Client: Which surface does this antibody Fv cover on the putative regulatory protein J5585_09630 from Bacillota?

Target: MKFIGIGYGSMVSGDRIIAVCSPESAPVKRMVSDAKDSGRLIDVTCGKKTKAVIVTDSDHIILSALSAESLSEKLDAAEE

Starting Fv: VH: EVKLVESGGDLVKPGGSLKLSCAASGFTSNRYGTSWVRQTPDKRLEWVATIGIGGDRTYYPDSVKGRFTISRDNAKNTLYLQIDSLKSEDTAIYFCARTDVVIMTTYWGQGTSVTVSS VL: DIVMTQSPATLSVTPGDRVSLSCRASQTRYILLHWYQQKSHESPRLLIKFASESMSGIPSRFSGSGSGSDFTLSINSVEPEDVGVYYCQNFSLSNNTFGGGTKLEIK

Predicted complex (target, then binder):
Amino acid sequence: MKFIGIGYGSMVSGDRIIAVCSPESAPVKRMVSDAKDSGRLIDVTCGKKTKAVIVTDSDHIILSALSAESLSEKLDAAEE
Amino acid sequence: EVKLVESGGDLVKPGGSLKLSCAASGFTSNRYGTSWVRQTPDKRLEWVATIGIGGDRTYYPDSVKGRFTISRDNAKNTLYLQIDSLKSEDTAIYFCARTDVVIMTTYWGQGTSVTVSS
Amino acid sequence: DIVMTQSPATLSVTPGDRVSLSCRASQTRYILLHWYQQKSHESPRLLIKFASESMSGIPSRFSGSGSGSDFTLSINSVEPEDVGVYYCQNFSLSNNTFGGGTKLEIK
């Protein structure tokens, strides 16, 4: 799986994504807070509103300004 | 529309090997992670293997690592689980499951039965 | 490893009852909690993702709640078709663990 764009020139390997979550969910907000406190939060929003929370296979949590729909399109378009 | 069908389960002796297959049809996207989950006779569920959406990364719990190997053949739309050095505790129904990593829709097959007995 | 503990092991009810099924994780961090239903002779079906988000097509009588380490699946009016075993799962590639299940049966 190739890298996909997650906003503002940032890239992640599609293979490392295990879930794309809503930033509005209470369990997800807690996970983001825990990741921030443990130094595992990667914020690539560049100050814009978070539209998706990406859970990776390394326990890193990525905040993206791209919507789940935009991320879906990028994942579907990625060649293996 | 979408369908997963497992096969290859059998009765084997301890120390034996099997190769399980999961035939997929009707899937139209590339964003599915695929897993094998087994159900033991006491009805407990145990995850045993995952292959990532690109096929480059594989994951196993310590209980089966080194004995189980997940792989796929994209030309045949088929996923495999090689299970070696079988033990009695490997007796289970083995399910193939595919999860869309964005919407979390999960599809399960009907399972294939593996019995490890002297 | 994360241990997922479900209670009760068996729940015997009358149709129309409101029931609650408990799931407790051995830690409070990094829990992505899912609920599955497995009817007799069927494969599991995902009901609730991320503790409280119902999957498409799931009857509205099912709801999930909780965060941290304590989670609940509620059925506000049990139907006979709800008979089966319910599993919670911590969804992770490195800590993918299921609870032992709660069997729901009709008296």
């Amino acid at each position: 799986m190739k890298f996909i764009g997650i906003g503002y020139g940032s890239m992640v390997s599609g293979d490392r994504i295990i879930a794309v979550c809503s930033p509005e969910s209470a369990p997800v907000k807690r996970m983001v807070s825990d990741a921030k406190d443990s130094g595992r939060l990667i914020d690539v929003t560049c100050g814009k509103k978070t539209k998706a929370v990406i859970v990776t296979d390394s326990d890193h949590i990525i905040l993206s300004a791209l919507s789940a729909e935009s991320l879906s399109e990028k994942l579907d378009a990625a060649e293996e | 529309e979408v369908k997963l069908v497992e096969s290859g389960g059998d009765l084997v002796k301890p120390g034996g090997s099997l190769k399980l297959s999961c035939a997929a049809s009707g899937f139209t996207s590339n964003r599915y992670g695929t897993s094998w989950v087994r159900q033991t006779p006491d009805k407990r569920l145990e995850w045993v293997a995952t292959i990532g959406i690109g096929g480059d990364r594989t994951y196993y719990p310590d209980s089966v690592k080194g004995r189980f190997t997940i792989s796929r053949d994209n030309a045949k739309n088929t996923l495999y689980l090689q299970i070696d050095s079988l033990k009695s505790e490997d007796t289970a129904i083995y399910f193939c499951a595919r999860t869309d990593v964005v919407i979390m829709t999960t599809y399960w097959g009907q399972g294939t039965s593996v019995t490890v007995s002297s | 490893d994360i241990v997922m503990t479900q209670s009760p092991a068996t729940l015997s009810v009358t149709p129309g009852d409101r029931v609650s099924l408990s799931c407790r994780a051995s830690q409070t961090r990094y829990i992505l909690l899912h609920w599955y239903q497995q009817k007799s002779h069927e494969s599991p079906r995902l009901l609730i993702k991320f503790a409280s988000e119902s999957m498409s097509g799931i009857p509205s009588r099912f709801s999930g709640s909780g965060s941290g380490s304590d989670f609940t699946l509620s059925i506000n009016s049990v139907e006979p078709e709800d008979v089966g075993v319910y599993y919670c799962q911590n969804f992770s590639l490195s800590n993918n663990t299921f609870g032992g299940g709660t069997k729901l049966e009709i008296k």

Consultant: It covers a hydrophobic strand from Ile18 to Cys21, the acidic Asp15 and Asp57, and the helix carrying Leu75 and Asp76. Target residues have no prefix, H: and L: mark the heavy and light chains, and numbering is sequential along each chain. All structures and binding effects here are computed, not measured.

Client: What do H:R31Y and H:V102L do together?

Consultant: They give a far poorer predicted binder. Originally, H:Arg31 forms a salt bridge with Asp76, and H:Val102 rests against Val20 and Ser72. The mutant has no reliable pose, so lost charge pairing and crowding are only possible explanations.

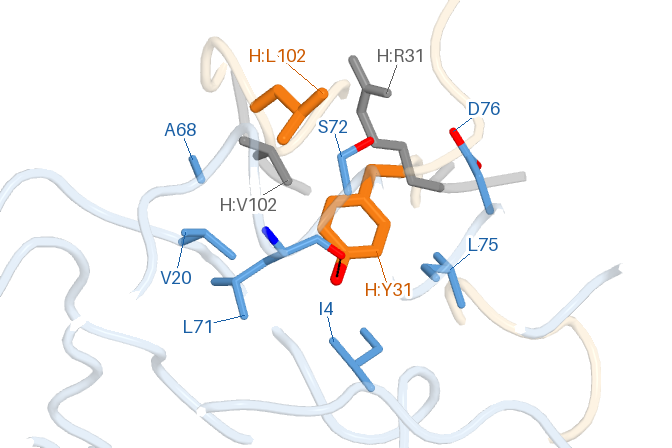
H:R31Y and H:V102L near Val20, Ser72 and Asp76, with old side chains gray, new ones orange and target residues blue. In every panel, a dashed line is a polar contact in that particular model; the text counts only contacts that most of the models share.

Client: And H:S29T with H:V101L?

Consultant: This design is also a far poorer predicted binder. H:Ser29 only grazes Asp76, while H:Val101 in CDR-H3 touches Ile18 and pairs backbones with Val20. Leucine might disturb that pairing, but the new contacts are uncertain.

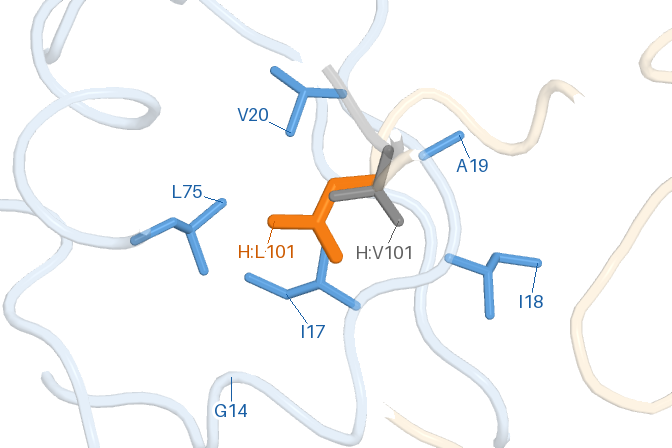
H:V101L laid onto the earlier pose, beside Ile18, Ala19 and Val20.

Client: What about H:R31N with H:R57D?

Consultant: Predicted binding is much poorer. The arginines form salt bridges with the target's Asp76 and Asp57, respectively. Removing both and adding an acid plausibly suits this acidic surface badly, though no dependable pose emerges.

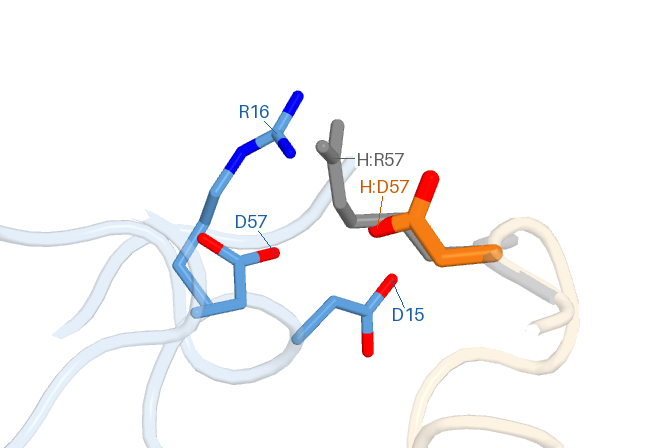
H:R57D beside Asp15, Arg16 and Asp57.

Client: How do H:R31S and H:G54S fare?

Consultant: The result is a poorer predicted binder. H:Ser31 replaces the Asp76 salt bridge with hydrogen bonds. H:Ser54 adds a hydrogen bond to Asp15, but neighboring H:Gly55 loses its own. Either mutation could be responsible.

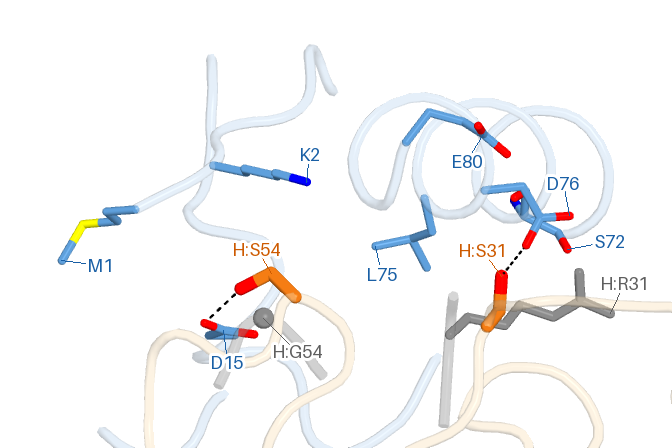
H:R31S and H:G54S with Lys2, Asp15, Ser72 and Asp76.

Client: What if H:S29F is paired with H:R57S?

Consultant: That is a far poorer predicted binder, so the start remains the best design so far. H:Ser29 sits at the edge of Asp76, and H:Arg57 lies against Asp15 and Arg16 while pairing with the target's Asp57. An aromatic ring may sit badly beside the acidic Asp76, but without a trustworthy pose the cause is unclear.

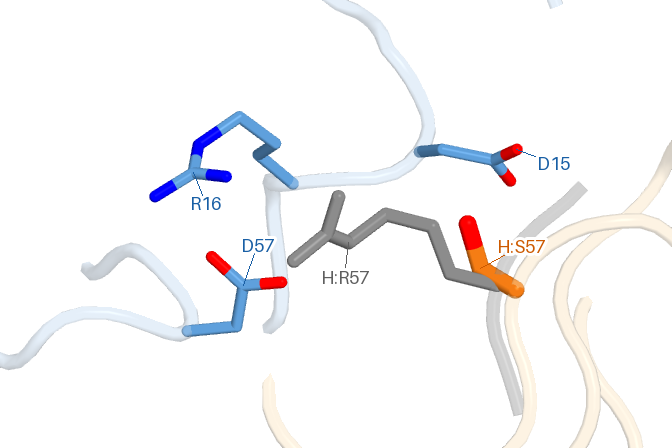
H:R57S laid onto the earlier pose, near Asp15, Arg16 and Asp57.

Client: What happens with H:G33I and L:Y30W?

Consultant: This is a better predicted binder and becomes the best design so far. H:Ile33 reaches Ile18, where glycine has no steady contact. L:Tyr30 only skims Met31 and Asp34, whereas tryptophan lies against Asp59 and Ile61. Extra hydrophobic packing probably helps, though the credit cannot be divided.

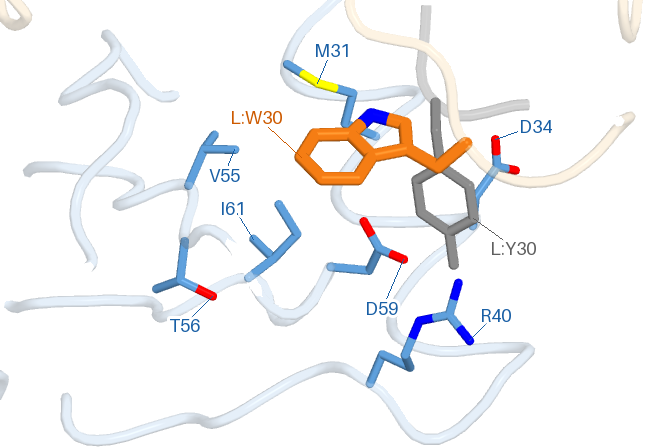
L:Y30W among Met31, Asp34, Asp59 and Ile61.

Client: Suppose we add H:S29K and H:R57N?

Consultant: Predicted binding is better, so both carry forward. H:Lys29 turns a glancing contact with Asp76 into a salt bridge. H:Asn57 stays against Asp15, gains a backbone hydrogen bond to it, and removes a positive charge near Arg16. Improved charge matching is a likely reason.

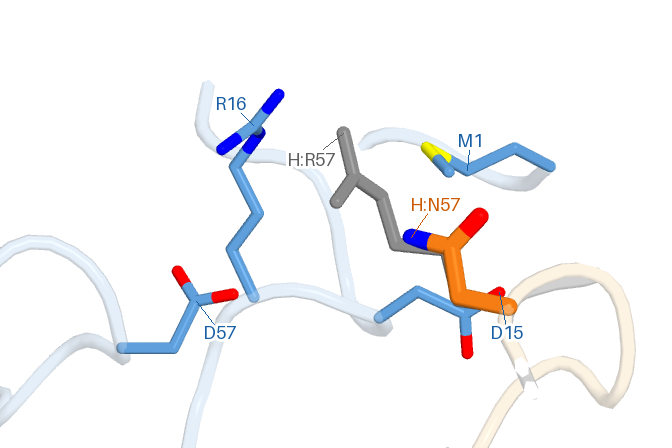
H:R57N near Asp15, Arg16 and Asp57.

Client: And L:W30F with L:L32Q?

Consultant: It is a comparable predicted binder, and neither mutation is kept. Phenylalanine preserves tryptophan's current contacts with Arg40 and Asp59. Glutamine gives up leucine's packing against Ile18 and Met31, with no evident net cost to the pair.

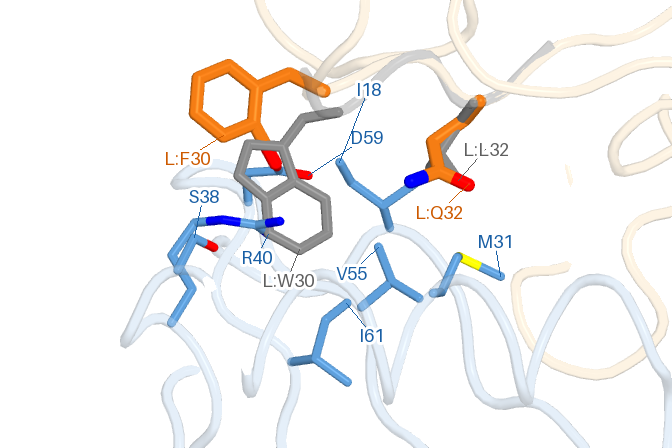
L:W30F and L:L32Q with Ile18, Met31, Arg40 and Asp59.

Client: What does H:D56S do alone?

Consultant: Predicted binding is essentially unchanged, so aspartate stays. Serine keeps the Met1 contacts and removes a negative charge near Asp15 and Glu80, but loses the backbone hydrogen bond to Asp15. These effects may cancel.

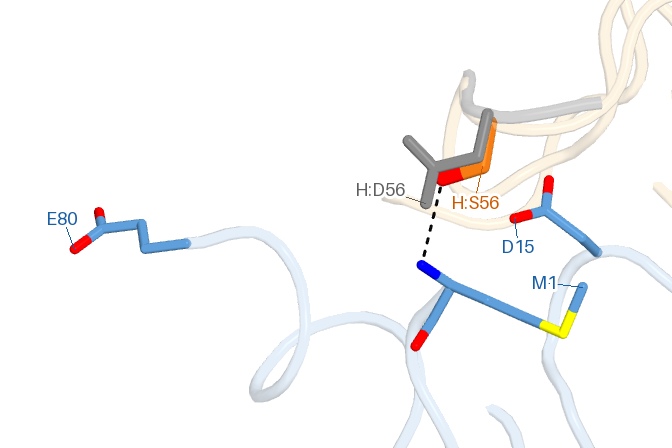
H:D56S beside Met1, Asp15 and Glu80.

Client: How about L:R29W?

Consultant: That makes a better predicted binder, now the best design so far. L:Arg29 in CDR-L1 sits close to the positive Arg40, while tryptophan merely brushes Asp59. Relief of repulsion therefore seems likelier than new packing. Elsewhere, H:Asn30 shifts its packing from Asp76 to Leu75 and Glu79.

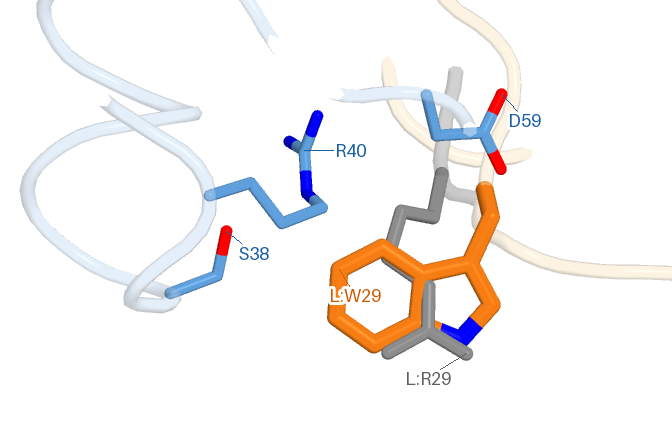
L:R29W near Ser38, Arg40 and Asp59.

Client: And H:N57S?

Consultant: The predicted binder is neither better nor poorer, and asparagine remains. Serine retains the packing and backbone bond to Asp15 and adds a side-chain hydrogen bond. Either small polar residue appears to fit.

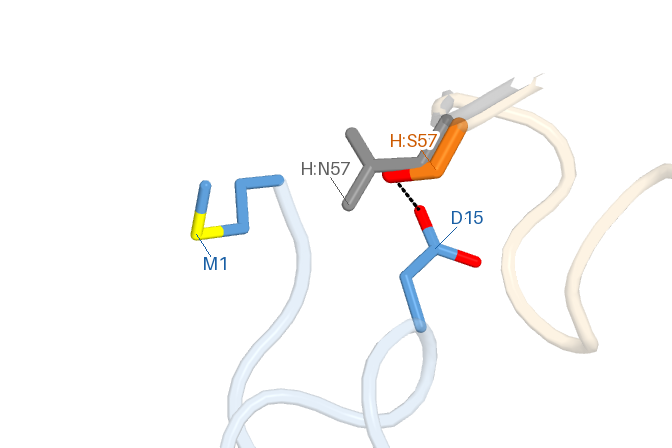
H:N57S beside Met1 and Asp15.

Client: What comes of H:R31N with H:N57Y?

Consultant: A far poorer predicted binder results. H:Asn31 keeps arginine's hydrogen bond to Ser72, and H:Tyr57 leans on Met1 and Asp15. However, both H:Tyr57 and H:Ile53 lose backbone bonds to Asp15. The ring may displace CDR-H2, but its effect is not isolated.

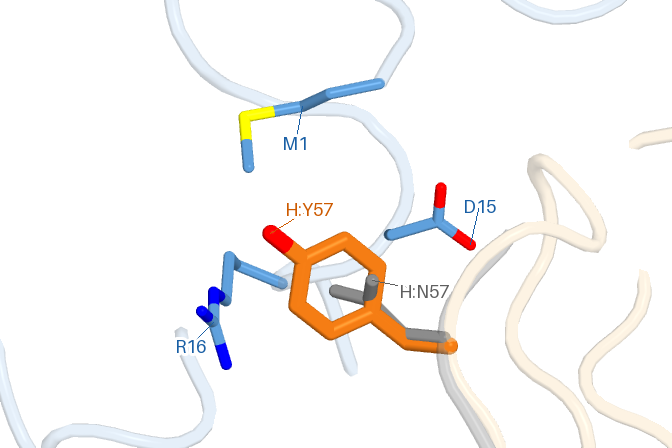
H:N57Y with Met1, Asp15 and Arg16.

Client: And H:R31H with H:D56S?

Consultant: This is a poorer predicted binder than the best design so far. Histidine trades the Ser72 bond for contacts with Leu75 and Asp76. H:Ser56 bonds to Asp15 through its side chain instead of its backbone, and H:Ile53 loses its Asp15 bond. Since H:D56S alone is neutral in an earlier design, suspicion falls on H:R31H.

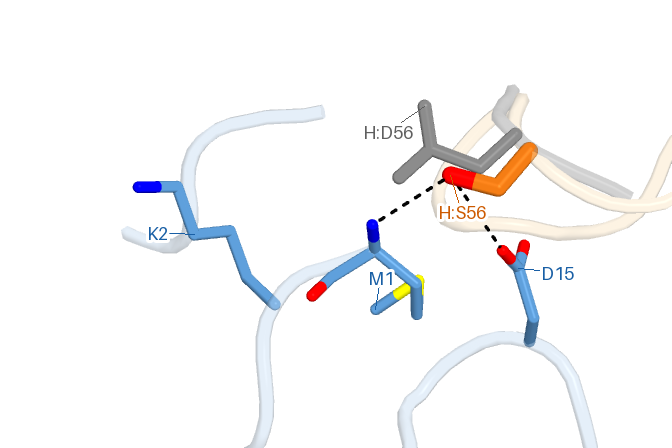
H:D56S near Met1, Lys2 and Asp15.

Client: What about H:N57R with L:L93I?

Consultant: Together they make a poorer predicted binder. Arginine gains a salt bridge to the target's Asp57 but brings positive charge back beside Arg16. L:Ile93 lacks leucine's Arg16 contact, while H:Ile33 leaves Ile18 and H:Ile53 leaves Ile17. Repulsion and lost packing may outweigh the bridge.

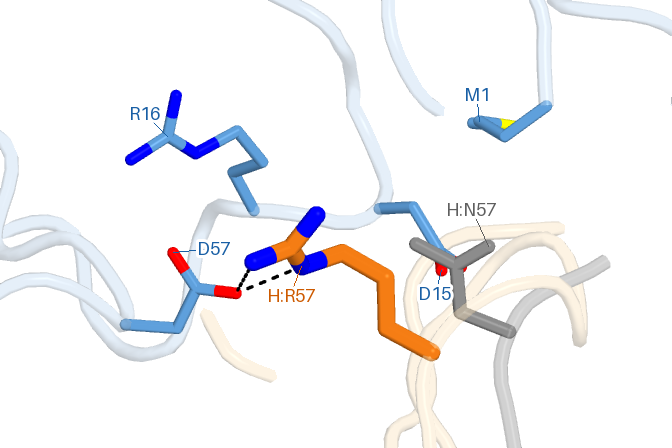
H:N57R beside Asp15, Arg16 and Asp57.

Client: How does H:G52H fare?

Consultant: It is a poorer predicted binder. Glycine hardly meets Asp15, whereas histidine bonds to the backbones of Asp15 and Ile17. Yet H:Ile53 loses its Asp15 bond and H:Asn30 leaves Leu75, suggesting that the added bulk unsettles existing contacts.

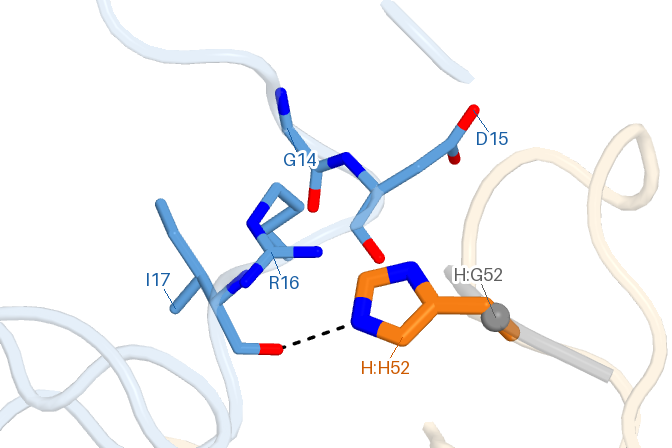
H:G52H among Gly14, Asp15, Arg16 and Ile17.

Client: Which design is best overall?

Consultant: The one carrying H:S29K, H:G33I, H:R57N, L:R29W and L:Y30W. It is a far better predicted binder than the start, with moderate confidence in its modelled interface.

Final Fv: VH: EVKLVESGGDLVKPGGSLKLSCAASGFTKNRYITSWVRQTPDKRLEWVATIGIGGDNTYYPDSVKGRFTISRDNAKNTLYLQIDSLKSEDTAIYFCARTDVVIMTTYWGQGTSVTVSS VL: DIVMTQSPATLSVTPGDRVSLSCRASQTWWILLHWYQQKSHESPRLLIKFASESMSGIPSRFSGSGSGSDFTLSINSVEPEDVGVYYCQNFSLSNNTFGGGTKLEIK

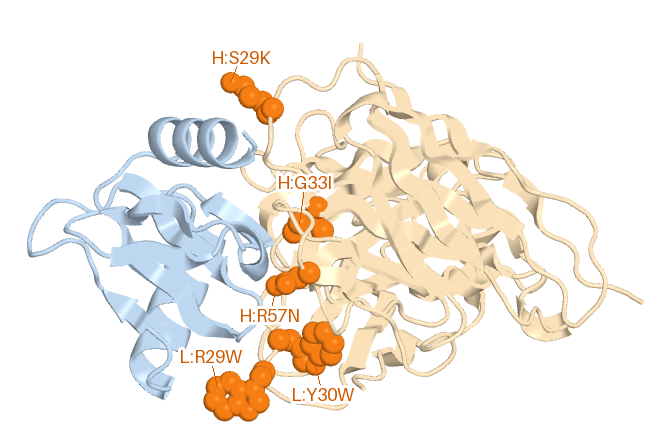
The whole final complex, with the target pale blue, the binder pale orange and mutated side chains as orange spheres.

Client: So what does this target want from a binder?

Consultant: The predictions favor hydrophobic cover for the strand: H:Ile33, H:Val101, L:Phe91 and L:Leu93 around Ile18, L:Phe50 over Ala19 and Cys21, and the backbone of H:Val101 paired with Val20. They also favor a CDR-H2 that holds Asp15 through backbone hydrogen bonds, with glycine at H:52 and a small polar residue at H:57.

Along the helix, they favor a positive H:Lys29 by Asp76, a polar H:Asn30, and keeping H:Arg31. Every design replacing that arginine fares worse, though each carries a second mutation. They disfavor bulk that disturbs the grip on Asp15, and positive charge beside Arg40 and probably Arg16.